Client: The target is a DUF4232 domain-containing protein from Amycolatopsis panacis, possibly just one domain of it, and the binder is a 71-residue helical minibinder.

Target sequence: MNPPRCEFSEMTLSYVLSTDPDPLQPSPSEGELARCDLRLTVTNPTSAPVYCTGISILLPVGPLGVQLATTGLGITGVAAPATWTVAAPQEDVLIIVPQDGAARFTENPHGNRETVTPALTVWLRQIRVNRRVGSADVIIRETVSATTHGPWTENSGTCEVTKFSARAATTS

Starting binder: MADFLAEFTRRFVGVVQGRRLSEREMREQARKAKKEVEEELRKDGIDTDRLRRQMDAIADEYIRFVKERRR

A model of the two together, with the target as the first chain:
């Protein structure tokens, strides 16, 4: 059963978050933290162009056991297409900005969000997952407009990331 | 060859993170950091308009993040 990953009632753009590995498992020991990647894909599900000046990602890192990782140090962010740049102002925050002020997300009202070629893909790589099973929220914010010049609207939503039990599947 | 956006982010966030600056004060620090990076850009002859817009966008998003966490 795949739980819902994202809650976007207030967002204009559509977001799908996936993990590698999937399912994600906690690290087996403190001395050998397992690595994971997150991939965020972004599309415009509406019937009109959407313009975006930035997207930010708040990762659930810190000392709490259900968070994804105890530290965000070493996480690298990469965006495609290369007209987007990733900044990492602090270990739990990534900011993704377009080269030229505002990026246009072409409308795709007929596509399924999971089957549409993403207009923006962000990879968050080299995440050293902690040792606890459980769920934590990735918070996503967008700054968007119907026009290239605003007015700009700030919306936020969450994507859930879950670490599952690290036991080998018993197969028949 | 230097990553000027990473340098801007480091300078800006390095001054404002962990401090209780107002929005006005954070924007002043962003302006100072941008100025310092622009001096480096002039030395290297790199197109400043695109980078300036990106630095502004990064600062705007980070300030919004800080303000949201204070609510």
């Amino acid at each position: 059963m795949n739980p819902p990953r994202c809650e976007f009632s207030e967002m204009t753009l559509s977001y799908v978050l996936s993990t590698d590995p999937d399912p994600l498992q906690p690290s087996p020991s403190e001395g050998e933290l397992a690595r994971c990647d997150l991939r965020l894909t972004v599309t415009n599900p509406t019937s009109a162009p959407v313009y975006c000046t930035g997207i930010s990602i708040l990762l659930p890192v810190g000392p709490l056991g259900v968070q994804l990782a105890t530290t965000g140090l070493g996480i690298t962010g990469v965006a495609a297409p290369a007209t987007w740049t990733v900044a990492a102002p602090q270990e739990d925050v990534l900011i993704i900005v377009p080269q030229d002020g505002a990026a246009r997300f072409t409308e795709n009202p007929h596509g399924n969000r999971e089957t549409v070629t993403p207009a923006l893909t962000v990879w968050l790589r080299q995440i050293r997952v902690n040792r606890r099973v459980g769920s934590a929220d990735v918070i996503i914010r967008e700054t968007v407009s119907a026009t290239t010049h605003g007015p700009w609207t700030e919306n936020s939503g969450t994507c859930e990331v879950t670490k599952f039990s690290a036991r080998a599947a018993t197969t028949s | 060859m230097a990553d000027f956006l990473a340098e801007f982010t480091r300078r800006f966030v390095g001054v404002v993170q962990g401090r209780r600056l107002s929005e006005r004060e954070m924007r002043e620090q962003a302006r100072k950091a941008k100025k310092e990076v622009e001096e480096e850009l002039r030395k290297d002859g790199i197109d400043t308009d695109r980078l300036r817009r990106q630095m502004d966008a990064i600062a705007d998003e980070y300030i919004r993040f800080v303000k949201e966490r204070r609510r």

What is the site like?

Consultant: It is a surface of strands and bordering loops. The binder's third helix lies across the target's hydrophobic Ile95 and Val97, with the target's Asp92, Asp100, Arg141 and Glu154 around them. Its first helix reaches target Thr85 and Pro89. All structures and outcomes here come from computation, and none from experiment.

Client: What does the first trial, Q17F with R53E, do?

Consultant: Predicted affinity falls sharply, and the binder has no reliable placement. Its loop residue Gln17 hydrogen-bonds to target Gln90, which phenylalanine cannot do. Glutamate at 53, in the third helix, may repel target Asp100, which the arginine pairs with.

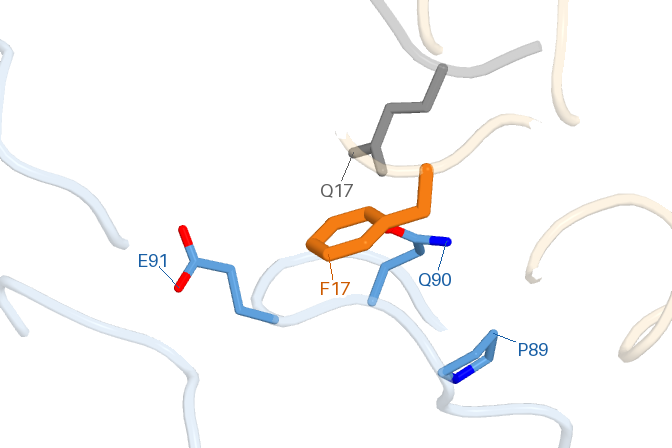
Q17F near target Pro89, Gln90 and Glu91, with the old side chain gray, the new one orange and target residues blue. Only one of the repeated predictions is pictured each time, with dashes for its possible hydrogen bonds; a bond that most other predictions lack is treated as absent in the text.

Client: And E61L, Y62H, R64Q and R69V, along the third helix?

Consultant: Predicted affinity drops far below the start. The binder's Glu61, Arg64 and Arg69 form salt bridges with target Arg141, Glu154 and Asp92 respectively, and its Tyr62 rests on target Pro89. The variant's position is too uncertain to say which loss matters.

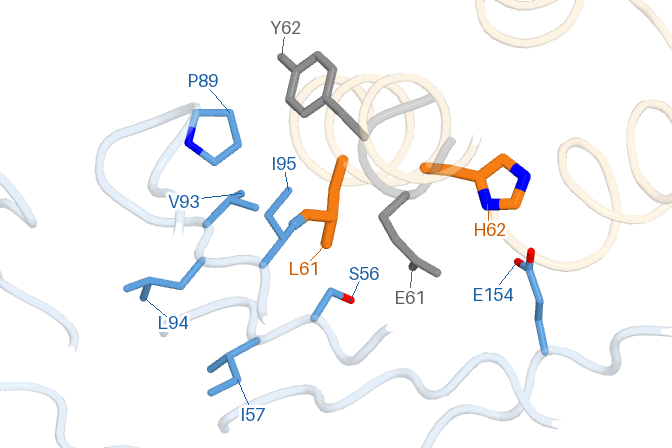
E61L and Y62H near target Ser56, Pro89, Val93 and Ile95.

Client: What about I58E, Y62F and F65L?

Consultant: They bring a large fall in predicted affinity, with no dependable pose. Binder Ile58 covers target Ala87 and Val97, where burying a charge is probably costly. Phenylalanine at 62 cannot hydrogen-bond to target Gln90, and leucine replaces a ring lying against target Leu58 and Val93.

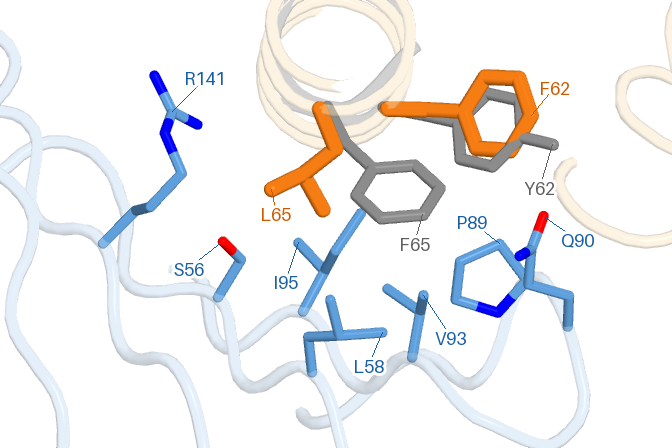
Y62F and F65L overlaid on the earlier pose, near target Leu58, Pro89, Gln90 and Val93.

Client: How do L5W, R53K, Q54L and R64Q fare?

Consultant: Predicted affinity falls steeply, and the docking is uncertain. The binder's Leu5, in the first helix, and Gln54 both meet target Thr85. Tryptophan may crowd that spot, and leucine cannot make the glutamine's hydrogen bond. The arginines facing target Asp100 and Glu154 change too, obscuring the cause.

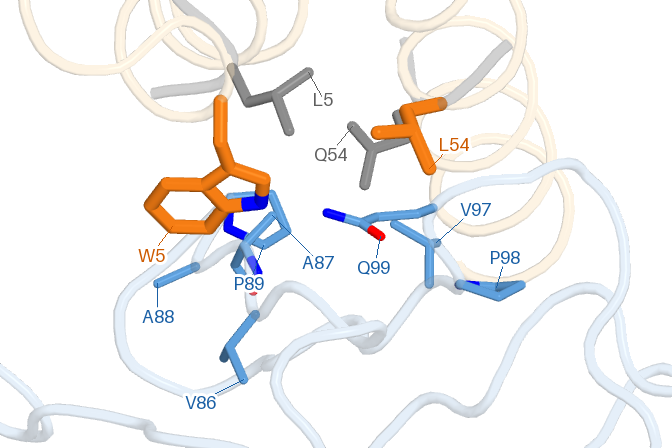
L5W and Q54L placed on the earlier pose, near target Ala87, Val97 and Gln99.

Client: Next is R50D, Q54R, F65K and R69K.

Consultant: Predicted affinity is much lower, without a credible complex. Aspartate replaces the binder's Arg50, a partner of target Asp100, and could repel it. The changes at 54 and 65 put charges where the binder meets target Val97 and Val93, while 69 stays positive.

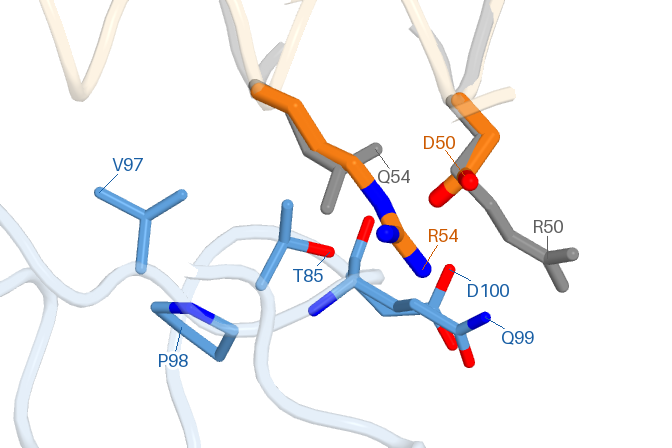
Q54R and R50D overlaid on the earlier pose, near target Thr85, Val97, Gln99 and Asp100.

Client: What happens with E61D and Y62K?

Consultant: Predicted affinity falls a long way, and no clear pose emerges. Aspartate may be too short to reach target Thr143 as binder Glu61 does. Lysine lacks the ring that binder Tyr62 lays against target Pro89 and Ile95.

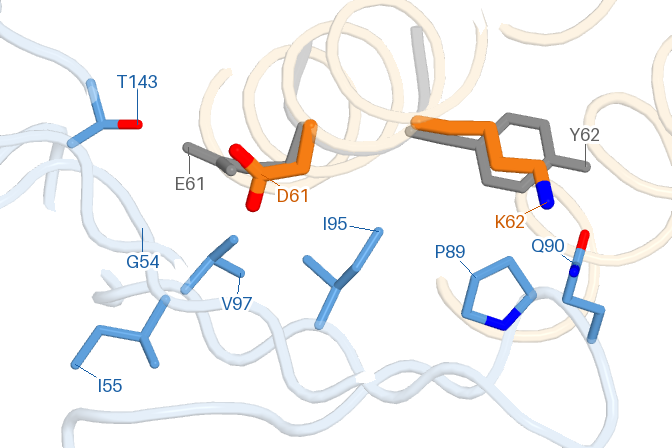
E61D and Y62K placed on the earlier pose, near target Pro89, Ile95 and Thr143.

Client: And R53E, E61L and Y62E?

Consultant: The fall in predicted affinity is again large, with placement unresolved. Plausibly, the new glutamates sit poorly beside target Asp100 and the hydrophobic Pro89 and Ile95. Leucine at 61 also cannot hydrogen-bond to target Thr143.

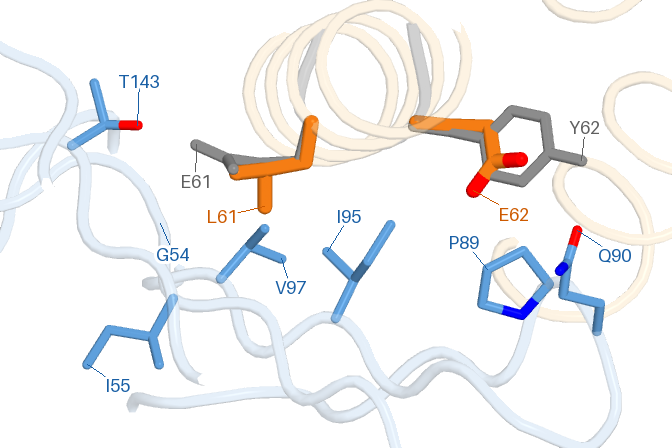
E61L and Y62E overlaid on the earlier pose, near target Gly54, Pro89, Ile95 and Thr143.

Client: What do E36D, E38L, R53K and R64Q give?

Consultant: A steep drop in predicted affinity, and no trustworthy pose. Binder positions 36 and 38, in the second helix, make no lasting target contact. The other changes alter salt bridges to target Asp100 and Glu154, but an effect on the binder's own fold is also possible.

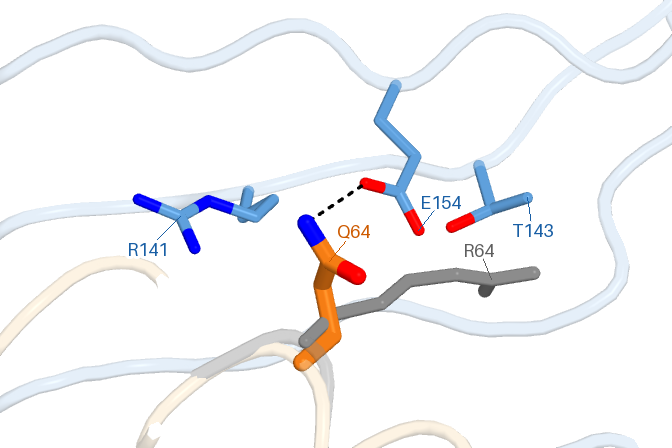
R64Q near target Arg141, Thr143 and Glu154.

Client: How about R50E, I58F and E61T?

Consultant: Predicted affinity falls heavily, leaving the arrangement uncertain. Position 50 turns negative beside target Asp100, phenylalanine may be too bulky over target Ala87 and Val97, and threonine may not span the gap to target Thr143.

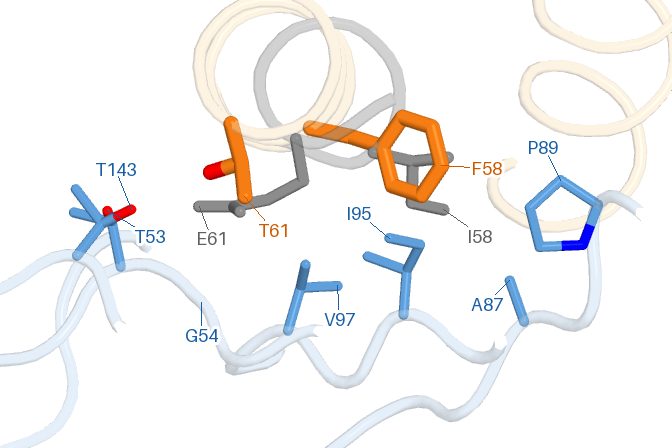
E61T and I58F near target Ala87, Ile95, Val97 and Thr143.

Client: Then L5R with R50H?

Consultant: Predicted affinity is far lower, with no convincing placement. Arginine brings a charge to where binder Leu5 rests on target Thr85. Histidine, mostly neutral, is probably a weaker partner for target Asp100.

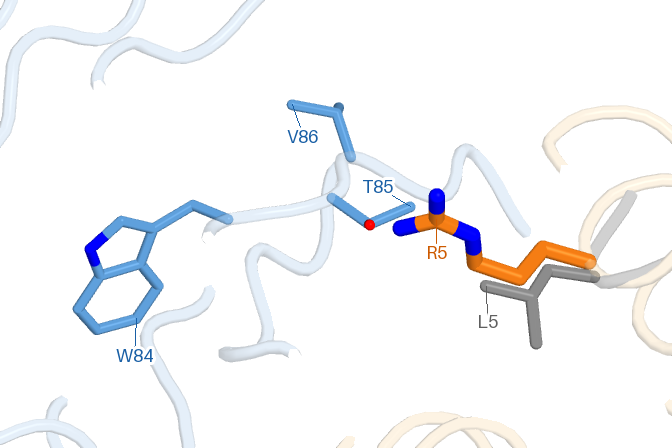
L5R placed on the earlier pose, near target Trp84, Thr85 and Val86.

Client: What about R50K and Y62F?

Consultant: Predicted affinity falls, less severely, though the pose is still unreliable. Lysine keeps the charge facing target Asp100, whereas phenylalanine lacks the hydroxyl for target Gln90. That missing hydrogen bond is a suspect, but this trial doesn't isolate it.

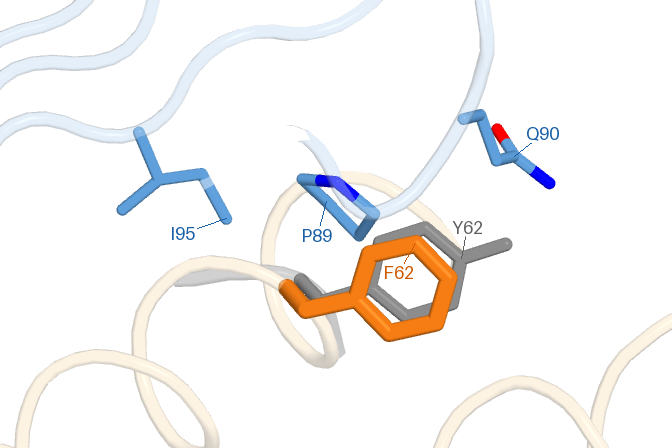
Y62F near target Pro89, Gln90 and Ile95.

Client: And R53Y with R69H?

Consultant: Predicted affinity holds about level, so the start remains the best design so far. Binder Tyr53 lies against target Asp100 and Gly101 in place of the salt bridge. Binder His69 gives up the bridge to target Asp92 and only grazes target Leu58. Neither bridge seems indispensable.

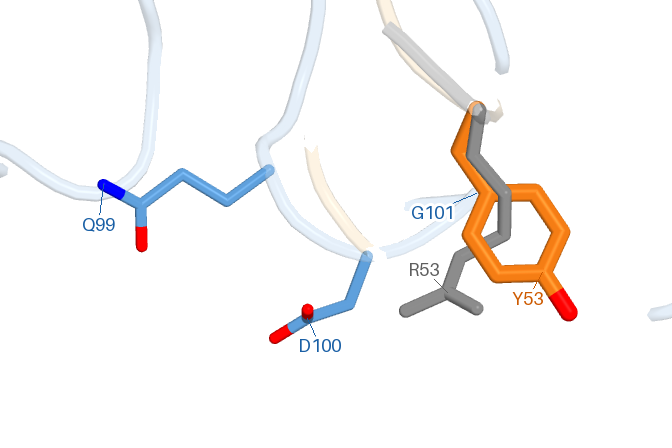
R53Y near target Gln99, Asp100 and Gly101.

Client: What comes of A57N and E61H, midway along the third helix?

Consultant: Predicted affinity rises sharply, and both are carried forward. Binder Ala57 simply touches target Val97; asparagine keeps that contact and hydrogen-bonds to the backbone of target Thr53 and Gly101.

Binder His61 gives up the salt bridge to target Arg141 but keeps the hydrogen bond to target Thr143, adding others to target Ser56 and the Gly54 backbone. Its ring lies against the target's Gly54 to Ser56 strand and Ile95. Close packing combined with hydrogen bonding likely explains the gain, though the credit can't be divided.

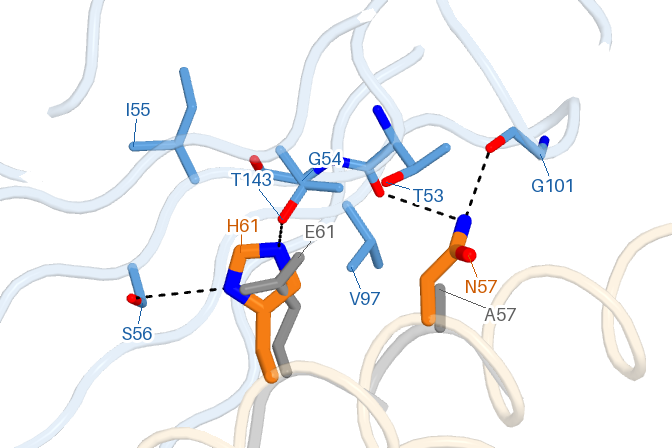
E61H and A57N near target Thr53, Gly54, Ser56, Gly101 and Thr143.

Client: On that design, what do Q17E and F65I do?

Consultant: Predicted affinity rises, giving a new best design so far. Binder Glu17 barely reaches target Gln90, and Ile65 leaves that residue while staying on target Leu58 and Val93. Binder Arg69 now hydrogen-bonds to Gln90, perhaps using room that the phenylalanine vacates.

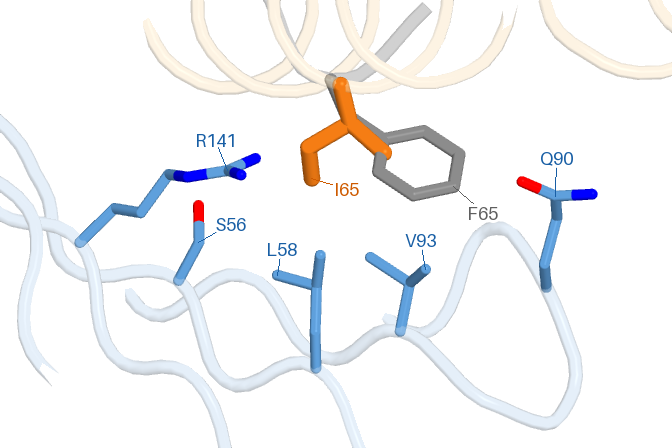
F65I near target Leu58, Gln90 and Val93.

Client: And E17K with I58L?

Consultant: There is little difference in predicted affinity, and neither is kept. Binder residue 17 only brushes target Gln90 with either charge. Leucine at 58 stays on target Ala87 and trades Val97 for Ile95. Binder Tyr62 gains contact with target Ile95 while Arg69 loses its bond to target Gln90, so the shifts may cancel.

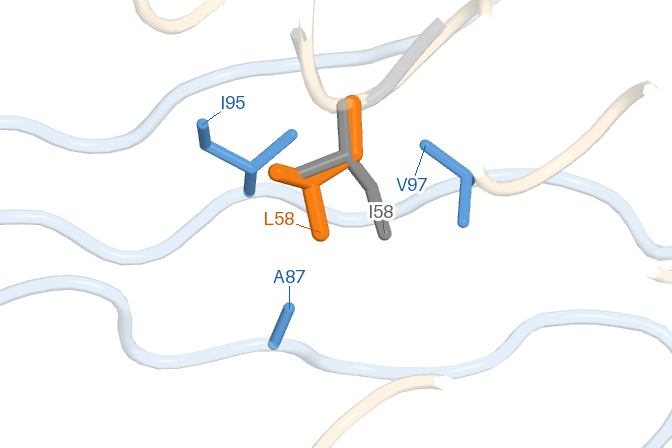
I58L near target Ala87, Ile95 and Val97.

Client: Next come L5V, R50K, D60H and E68D.

Consultant: Predicted affinity goes up, and all are kept. In the third helix, Asp60 has no steady contact, but histidine there hydrogen-bonds to and lies against target Glu154. Removing an acid near that glutamate may help as well.

Binder Val5 still meets target Thr85, and Asp68 retains the glutamate's salt bridge to target Arg141. Binder Lys50 loses the bridge to target Asp100 and just skims Gln99. Histidine is the likeliest contributor, though it isn't tested alone.

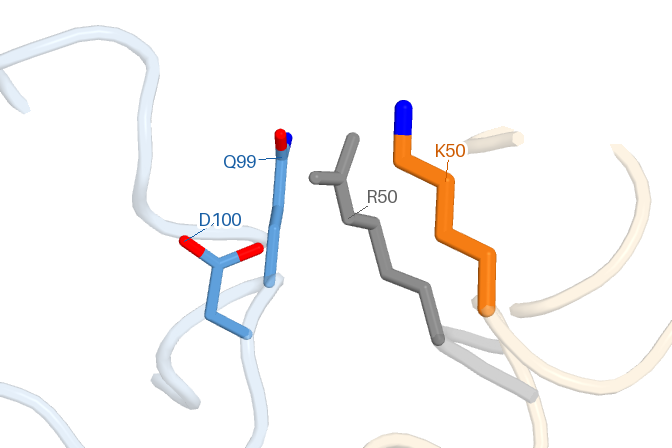
R50K near target Gln99 and Asp100.

Client: What about T9V, L51A and R64Q?

Consultant: Predicted affinity rises over the best design so far, and these are retained. Valine at 9, in the first helix, is a more hydrophobic partner than threonine for target Pro89, and binder Val5 now also reaches target Ala87. Binder position 51 stays out of contact.

Glutamine at 64 gives up the salt bridge to target Glu154 but removes a positive charge near target Arg141. R64Q also appears in earlier trials where predicted affinity falls, so its effect may depend on its neighbors, such as His60 now engaging that glutamate.

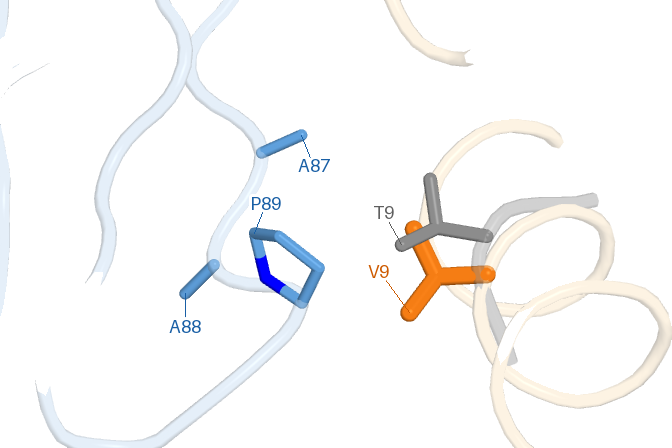
T9V near target Ala87, Ala88 and Pro89.

Client: And Y62R with R69L?

Consultant: Predicted affinity falls, so both are dropped. Binder Arg62 still touches target Pro89 and hydrogen-bonds to Gln90, but no longer packs against that glutamine. Binder Leu69 loses the bonds to target Gln90 and Asp92. Since the earlier trial with histidine at 69 holds level, losing the tyrosine ring may matter too.

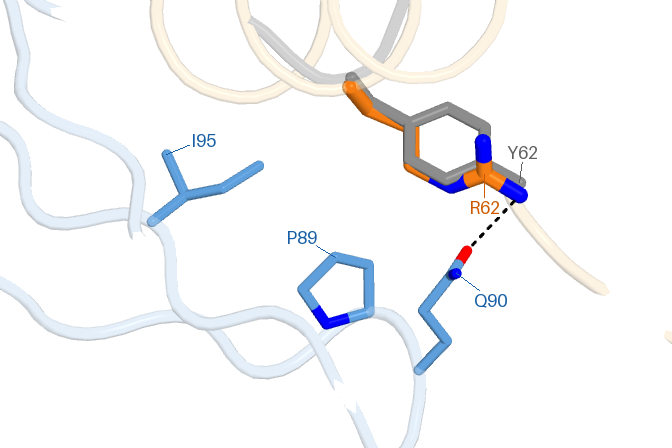
Y62R near target Pro89, Gln90 and Ile95.

Client: Which design is best overall?

Consultant: The one carrying L5V, T9V, Q17E, R50K, L51A, A57N, D60H, E61H, R64Q, F65I and E68D. Its predicted affinity is far above the start's, and its interface is modelled with confidence.

Final binder: MADFVAEFVRRFVGVVEGRRLSEREMREQARKAKKEVEEELRKDGIDTDKARRQMDNIAHHYIQIVKDRRR

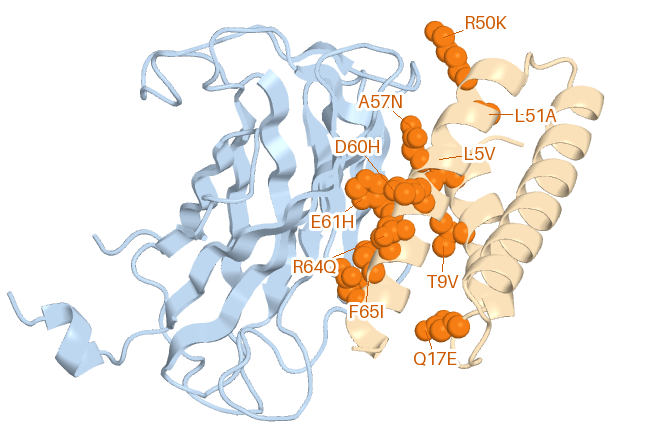
The final complex, with the target pale blue, the binder pale orange and side chains that differ from the start as orange spheres.

Client: So what does this target want from a binder?

Consultant: The predictions favor a third helix with hydrogen-bonding side chains at its center: Asn57 against the target backbone, His61 by target Ser56 and Thr143, and His60 by target Glu154. Binder Gln54 bonds to target Thr85, and Tyr62 offers a ring to target Pro89 and a hydroxyl to Gln90.

Around these, they favor medium aliphatic side chains: isoleucine or leucine at 58, isoleucine at 65, and valines at 5 and 9. At the edges, binder Lys50 pairs with target Asp100 in the final model, Asp68 with target Arg141, and Arg69 with target Asp92, although individual salt bridges appear negotiable.

They argue against acids at 50 or 53, charges at 5, 58 or 65, and replacing binder Tyr62. Those warnings all come from combined changes, so each remains an inference.